# Reading the interface of a minibinder, mutant by mutant

The starting design is a helical minibinder of 93 residues, set against a largely helical face of its target, a virus protein from Alphaproteobacteria. All structures and binding outcomes here are computed, and none has been tested in an experiment.

Target: MAAIALPENLDLKAAVPLKAALLARRGAPIEIEADQVRRFGGLCLQVLLAARKAWDHDGQSFSIKGPSEAFVETTRLFGAEKALLSAEFQGAES

Starting design: NLETFSPKEWLKIKKAFEKILEKAEKKDLDKKLLKKAKKIFDENFYGTEEYEEEEEELSVEEAIKLLKRFMFKMNQSKENKEILEKIMKIAKQ

In silico complex, binder last:
């Protein structure tokens, strides 16, 4: 089980390190701690959505743990709440 | 193999979005539509002010192509897609 803790600000300068951290952990289930996020922009959202697709393609679990209110609100603005936070992709699913 | 925009591409898309909003605003359109489009812009481009924007001038047609690429690669709600399509149509007029 791999883990990543998201910083408070998922802005433009956070996008490259986040992508690198995800790629380094591809091939195993991952838990992403989102409880400290205060704001994030569209590029970091794109990185997370692309990672979700990659983990789903690999058949590995991808979960967002403890998403902050700001995290959830941002995903709703982008129409990405189900893609990132859906319970259908947490745990063993058939 | 994460297919994402680079930061440089992202800043170019920001510029395209700004161009489209500017053109749509000059057409004296529905203020509610503009407010919604500006909210989508503000949320997407949070945290980009530290980076210098390219001084490259974009035509409206180039800006529309970039915004369509954004819409294709970004997961947008149905409502947001409709808002963005409307402002692009107005900006092109």
């Amino acid at each position: 089980m791999a883990a990543i803790a998201l910083p408070e600000n998922l802005d433009l300068k956070a996008a490259v390190p986040l992508k690198a951290a995800l790629l380094a952990r591809r091939g195993a289930p991952i838990e992403i701690e989102a409880d400290q996020v205060r704001r994030f922009g569209g590029l970091c959202l794109q990185v997370l959505l692309a990672a979700r697709k990659a983990w789903d393609h690999d058949g590995q679990s991808f979960s967002i743990k403890g998403p902050s209110e700001a995290f959830v609100e941002t995903t709703r603005l982008f129409g990405a709440e189900k893609a990132l936070l859906s319970a259908e992709f947490q745990g063993a699913e058939s | 193999n994460l297919e994402t925009f680079s930061p440089k591409e992202w800043l170019k898309i920001k510029k395209a979005f700004e161009k489209i909003l500017e053109k749509a605003e000059k057409k004296d359109l529905d203020k509610k539509l503009l407010k919604k489009a500006k909210k989508i812009f503000d949320e997407n481009f949070y945290g980009t002010e530290e980076y210098e924007e390219e001084e490259e001038e974009l035509s409206v047609e180039e800006a529309i192509k970039l915004l369509k690429r954004f819409m294709f690669k970004m997961n947008q709600s149905k409502e947001n897609k409709e808002i963005l399509e409307k402002i692009m149509k107005i900006a092109k007029q």

The binder's opening loop lays Leu2 against target Lys19, Leu23, Ala50 and Ala51. Its first helix gathers Pro7, Trp10 and Leu11 around target Leu12, while its second brings Glu43 and Asn44 to target Phe78.

Each mutant is made from the best design so far, the incumbent. Its substitutions are carried forward only if it takes the incumbent's place.

## Leu2 to Met and Trp10 to Ser

Are Leu2 to Met and Trp10 to Ser together positive, negative or null for affinity? Strongly negative, by prediction. Met2 keeps the leucine's contacts and adds target Leu22 and Val47, but Ser10 loses target Leu12 and Gly42, retaining only Leu43. The missing ring is a plausible cause, though the two substitutions are not separated.

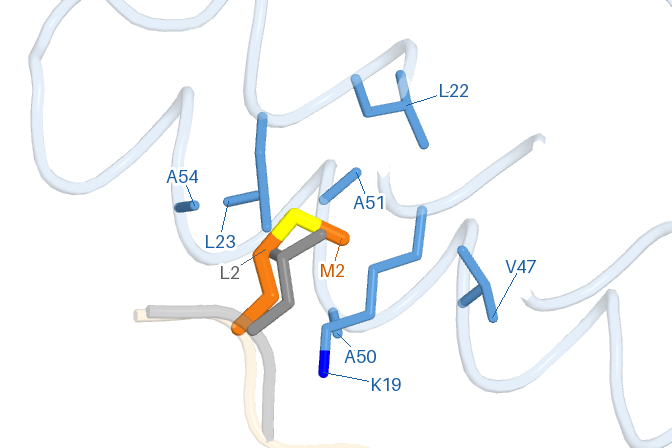
Leu2 to Met, with the old side chain gray, the new one orange, and target residues including Lys19, Leu22 and Leu23 blue. Dashes in these pictures mark polar contacts in a single prediction; some don't hold up in repeat predictions, and the text doesn't count them.

## Asn1 to Gln

Does binding survive Asn1 to Gln intact? Yes, it is predicted to be essentially unchanged. At the tip of the opening loop, either amide only grazes target Leu23 and Arg26.

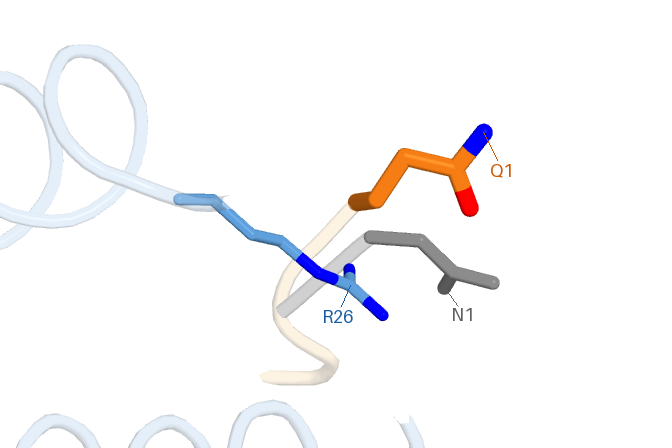
Asn1 to Gln beside target Arg26.

## Tyr46 to His

How does Tyr46 to His compare with the incumbent? It is expected to underperform. This loop tyrosine hydrogen-bonds to target Asn9 and rests against Asp11, Arg39, Phe40 and Gly41. Histidine keeps only Phe40 and seems to offer nothing in exchange.

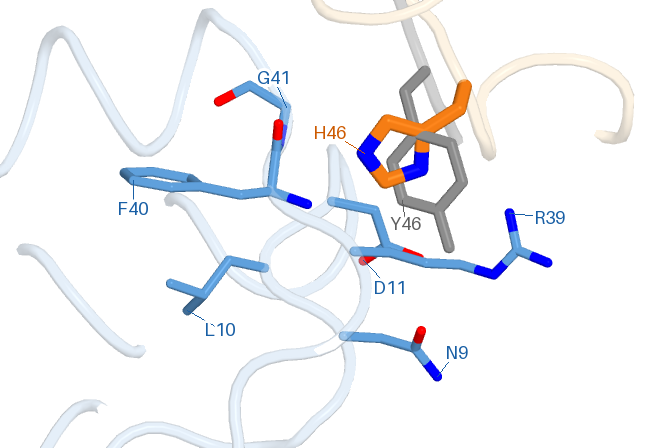
Tyr46 to His near target Asn9, Asp11, Arg39 and Phe40.

## Leu11 to Arg and Glu50 to Arg

Does the design bind better with Leu11 to Arg and Glu50 to Arg? No, modelled binding is about the same. Arg11 still leans on target Leu12, perhaps through its hydrocarbon stem. Arg50 gives up only a faint touch on target Lys13, although binder Tyr51 also loses its packing.

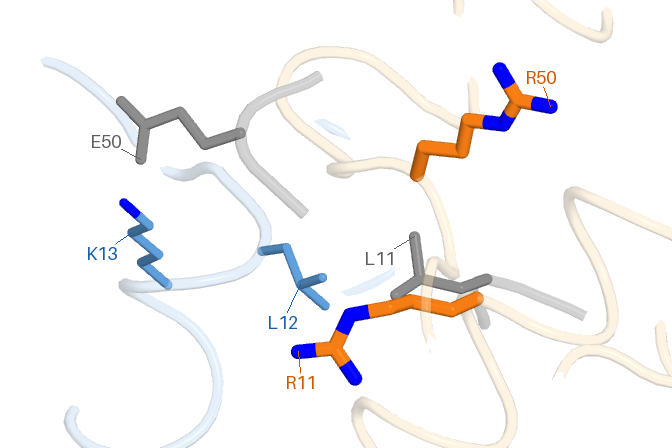
Leu11 to Arg and Glu50 to Arg with target Leu12 and Lys13.

## Pro7 to Glu

Is Pro7 to Glu a gain, a loss or neither? A predicted loss. Proline touches target Leu12 and Val16, whereas glutamate keeps only Leu12. A charge probably suits this nonpolar patch poorly, despite new contacts elsewhere.

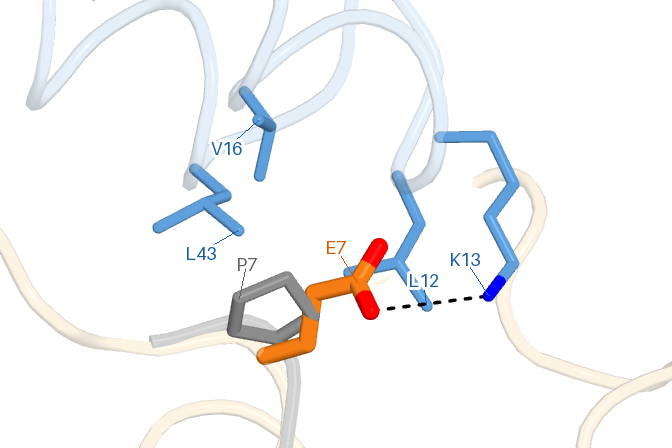
Pro7 to Glu near target Leu12 and Val16.

## Asn44 to Ala

Does binding withstand Asn44 to Ala? Yes, and it is predicted to improve, making this mutant the incumbent. Both residues touch target Phe78 and form a backbone hydrogen bond with Gly42, so the amide appears dispensable. Local contacts do not explain the gain. Farther away, some contacts lapse while binder Asn1 bonds to target Arg26, and binder Glu3 to target Gln46 and Lys53.

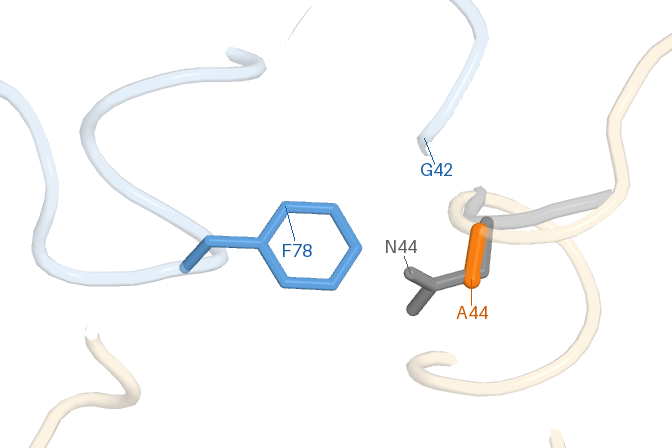
Asn44 to Ala with target Gly42 and Phe78.

## Leu2 to Glu

How does Leu2 to Glu fare against the incumbent? It is predicted to fall far short. Leucine nestles among target Lys19, Leu22, Leu23 and Ala51, where glutamate holds no lasting contact. Burying a carboxylate in this mostly hydrophobic site is probably too costly.

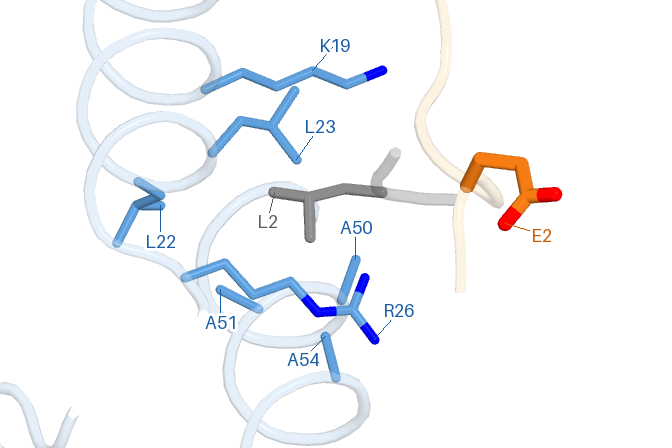
Leu2 to Glu near target Lys19, Leu22, Leu23 and Ala51.

## Trp10 to Ile

Is binding tighter with Trp10 to Ile? No, it is computed to be weaker. Isoleucine keeps target Leu43 but loses Gly42, suggesting that a smaller hydrophobic group cannot replace the broad indole ring.

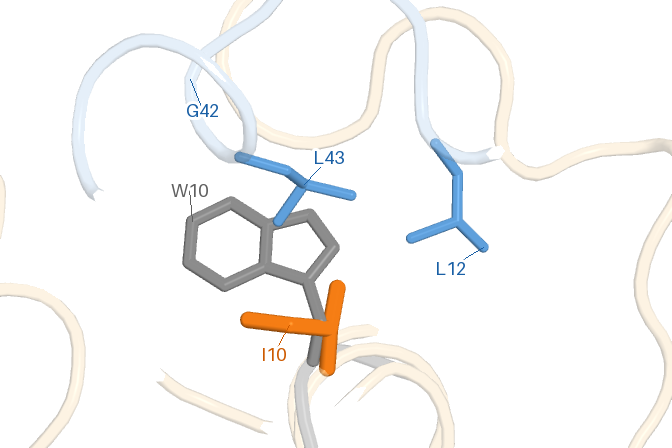
Trp10 to Ile with target Leu12, Gly42 and Leu43.

## Glu43 to Leu

Would you rate Glu43 to Leu positive, negative or null for affinity? Null, by prediction. Both side chains lie against target Leu77 and Phe78, so the charge appears unnecessary.

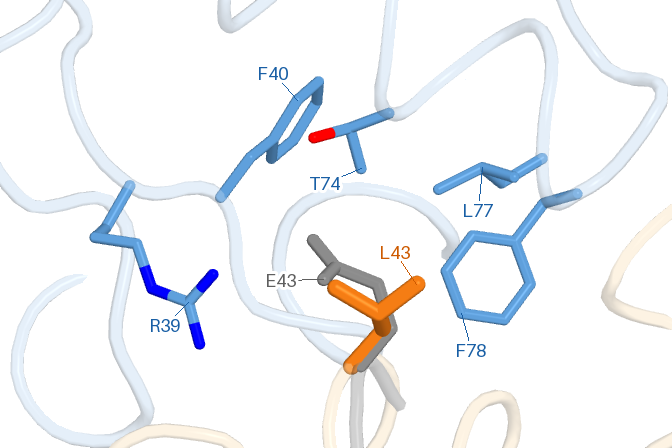
Glu43 to Leu near target Thr74, Leu77 and Phe78.

## Trp10 to Glu

Does binding come through Trp10 to Glu intact? No, it is expected to weaken greatly. Like isoleucine, glutamate retains target Leu43 and loses Gly42. Its larger penalty may come from placing a charge against a nonpolar surface, which a new salt bridge from binder Glu50 to target Lys13 does not offset.

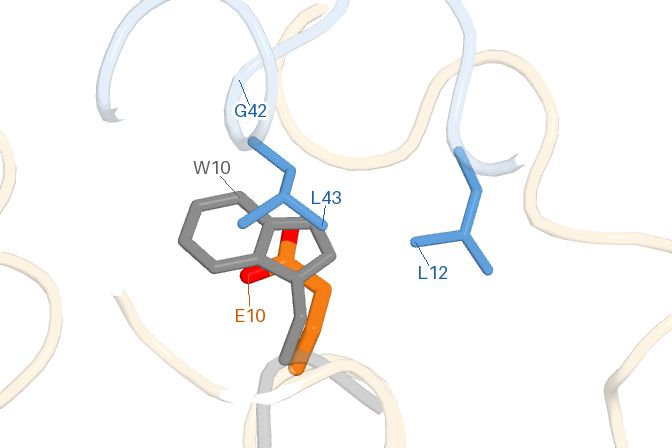
Trp10 to Glu with target Leu12, Gly42 and Leu43.

## Asn1 to Ile

How does Asn1 to Ile measure up? It trails the incumbent in predicted binding. The backbone hydrogen bond to target Arg26 persists, leaving no clear local explanation, though binder Glu3 loses its salt bridge to target Lys53.

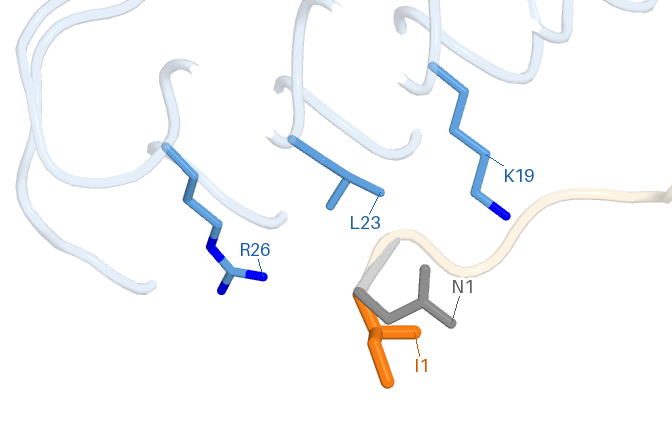
Asn1 to Ile near target Lys19, Leu23 and Arg26.

## Asn1 to Trp and Met74 to His

Do Asn1 to Trp and Met74 to His improve binding? No, the prediction is far worse. Trp1 trades the bond to target Arg26 for contact with Lys19 and Leu23, and binder Glu3 loses its polar links. In the third helix, the more polar His74 keeps target Gly42, Leu45 and Gln46 but loses Phe78. Either substitution, or both, could be responsible.

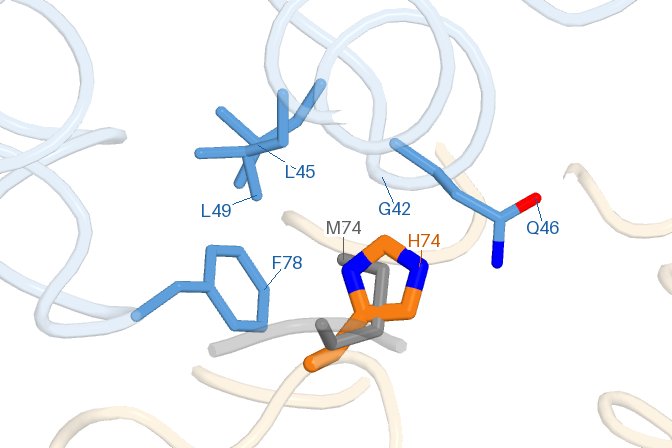
Met74 to His with target Gly42, Leu45, Gln46 and Phe78.

## Asn80 to Trp

Does Asn80 to Trp raise affinity, lower it or leave it alone? It lowers the computed affinity. From the fourth helix, asparagine hydrogen-bonds to the backbone of target Leu77. Tryptophan instead rests on target Phe78, apparently a poor exchange for a well-placed polar bond.

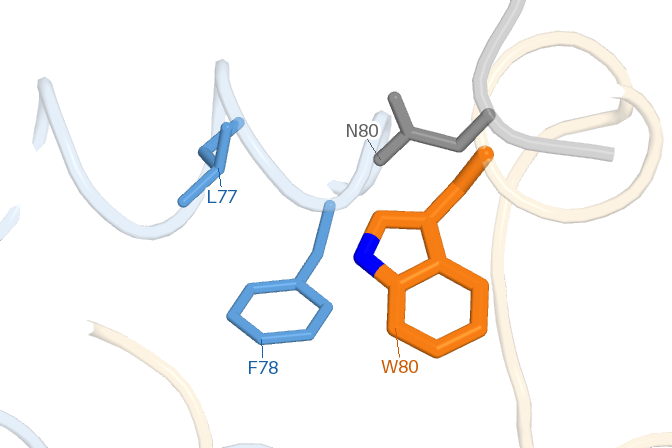
Asn80 to Trp beside target Leu77 and Phe78.

## Phe5 to Ile and Ile40 to Val

Does binding survive Phe5 to Ile with Ile40 to Val? Yes, it is modelled as about equal. Ile5 still touches target Gln46 and bonds to it through the backbone, which needs no aromatic ring. In the second helix, Val40 settles against target Phe78, which isoleucine only brushes.

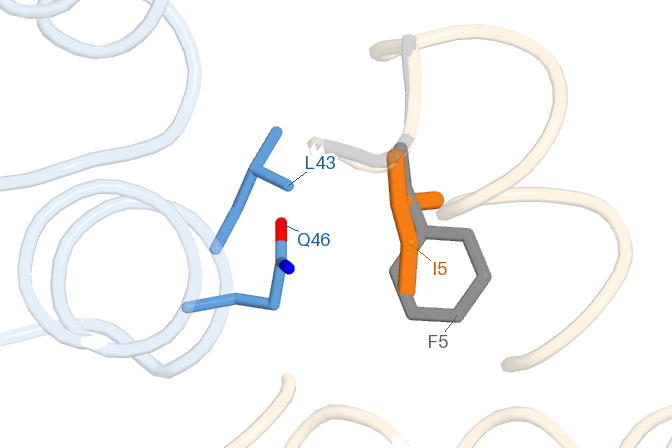
Phe5 to Ile with target Leu43 and Gln46.

## Tyr46 to Glu

Where does Tyr46 to Glu stand against the incumbent? It is predicted to outperform it, and takes its place. Glutamate gives up the bond to target Asn9 and only skims Arg39, Phe40 and Gly41, so contacts alone do not explain the gain. Attraction to the positive Arg39 may provide compensation that histidine lacks.

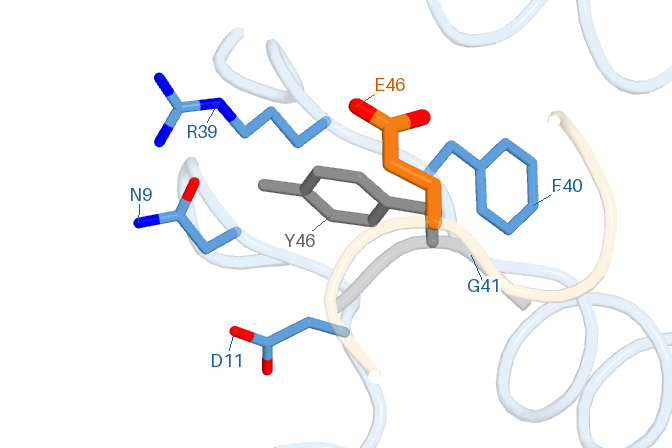
Tyr46 to Glu near target Asn9, Arg39, Phe40 and Gly41.

## Glu3 to Arg

Does the design bind better with Glu3 to Arg? No, the prediction is about the same. This loop residue bonds to target Gln46 through its backbone, which probably explains why it tolerates a reversed charge.

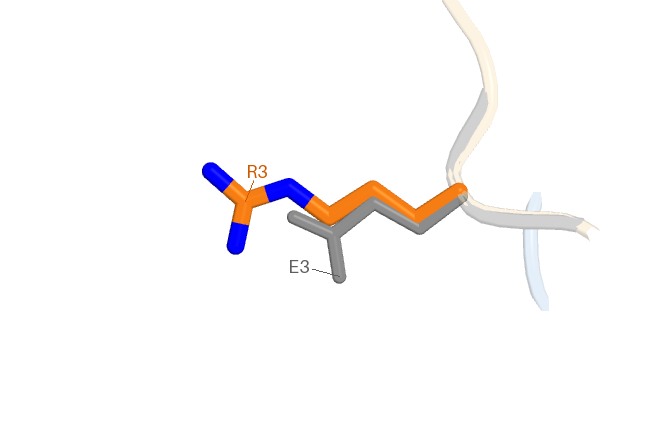
Glu3 to Arg, with no target residue near enough to be drawn.

## Leu2 to Phe and Glu43 to Tyr

Are Leu2 to Phe and Glu43 to Tyr positive, negative or null together? Positive for predicted affinity, so both join the incumbent. Phe2 keeps the leucine's partners, reaches target Ala54 and restores a backbone bond to Lys19. Tyr43 retains target Leu77 and Phe78, lies against Glu73 and Thr74, and hydrogen-bonds to Glu73 instead of Thr74. Both rings cover more of the target, but neither can be credited alone.

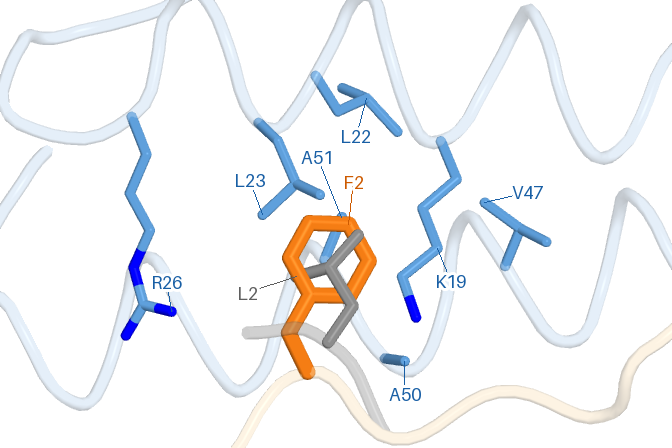
Leu2 to Phe among target Lys19, Leu22, Leu23, Ala50 and Ala51.

## Tyr43 to Ile

Does binding hold up under Tyr43 to Ile? No, it is predicted to weaken. Isoleucine keeps target Leu77 and Phe78 but loses Glu73 and Thr74, and binder Gln76 loses a backbone bond to target Phe78. Tyrosine's reach and hydroxyl group plausibly account for the difference.

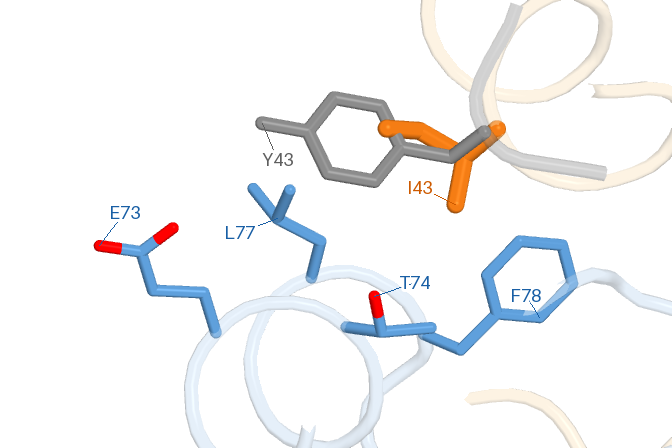
Tyr43 to Ile with target Glu73, Thr74, Leu77 and Phe78.

## Tyr51 to Phe

How does Tyr51 to Phe compare with the incumbent? It is expected to roughly match it, and is not kept. This loop ring still touches target Leu12 and now also Lys13, so the hydroxyl seems to matter little.

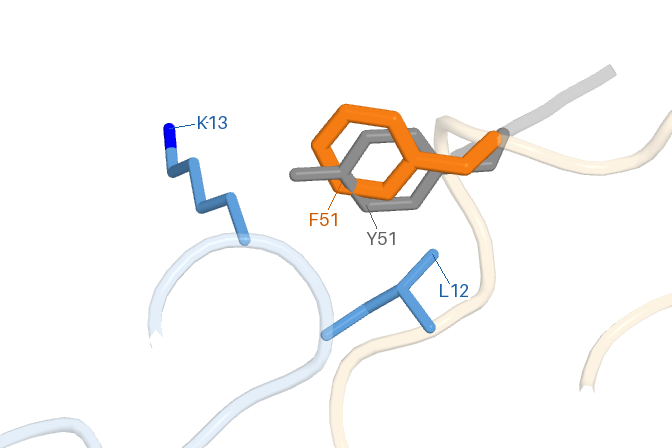
Tyr51 to Phe beside target Leu12 and Lys13.

## The resulting design

The best design carries Leu2 to Phe, Glu43 to Tyr, Asn44 to Ala and Tyr46 to Glu. It is predicted to bind far better than the starting design, with a confidently modelled interface in which binder Glu46 forms a salt bridge with target Arg39.

Final design: NFETFSPKEWLKIKKAFEKILEKAEKKDLDKKLLKKAKKIFDYAFEGTEEYEEEEEELSVEEAIKLLKRFMFKMNQSKENKEILEKIMKIAKQ

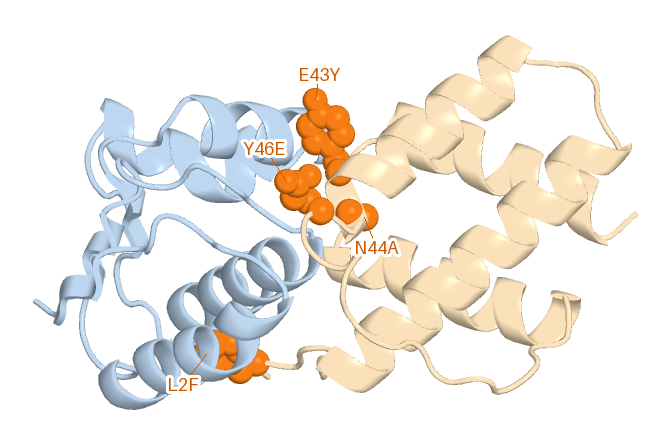
The final complex, with the target pale blue, the binder pale orange and the side chains that differ from the start as orange spheres.

## What this target wants from a binder

The predictions favor hydrophobic anchors at binder positions 2 and 10: phenylalanine or leucine against target Leu22, Leu23 and Ala51, and tryptophan over target Leu12, Gly42 and Leu43. They disfavor glutamate at either anchor or in place of binder Pro7, as well as a smaller side chain at position 10.

Around the second helix, they favor tyrosine at position 43 to reach target Glu73, a small alanine at 44, and glutamate at 46 near target Arg39. They prefer polar asparagine to isoleucine at position 1 and to tryptophan at 80. Binder Met74 also looks worth keeping, although its replacement is only seen in a pair.

Binder positions 3 and 5, which bond through the backbone, tolerate the substitutions tried, as do 11, 40, 50 and 51, but none of those mutants brings a predicted gain.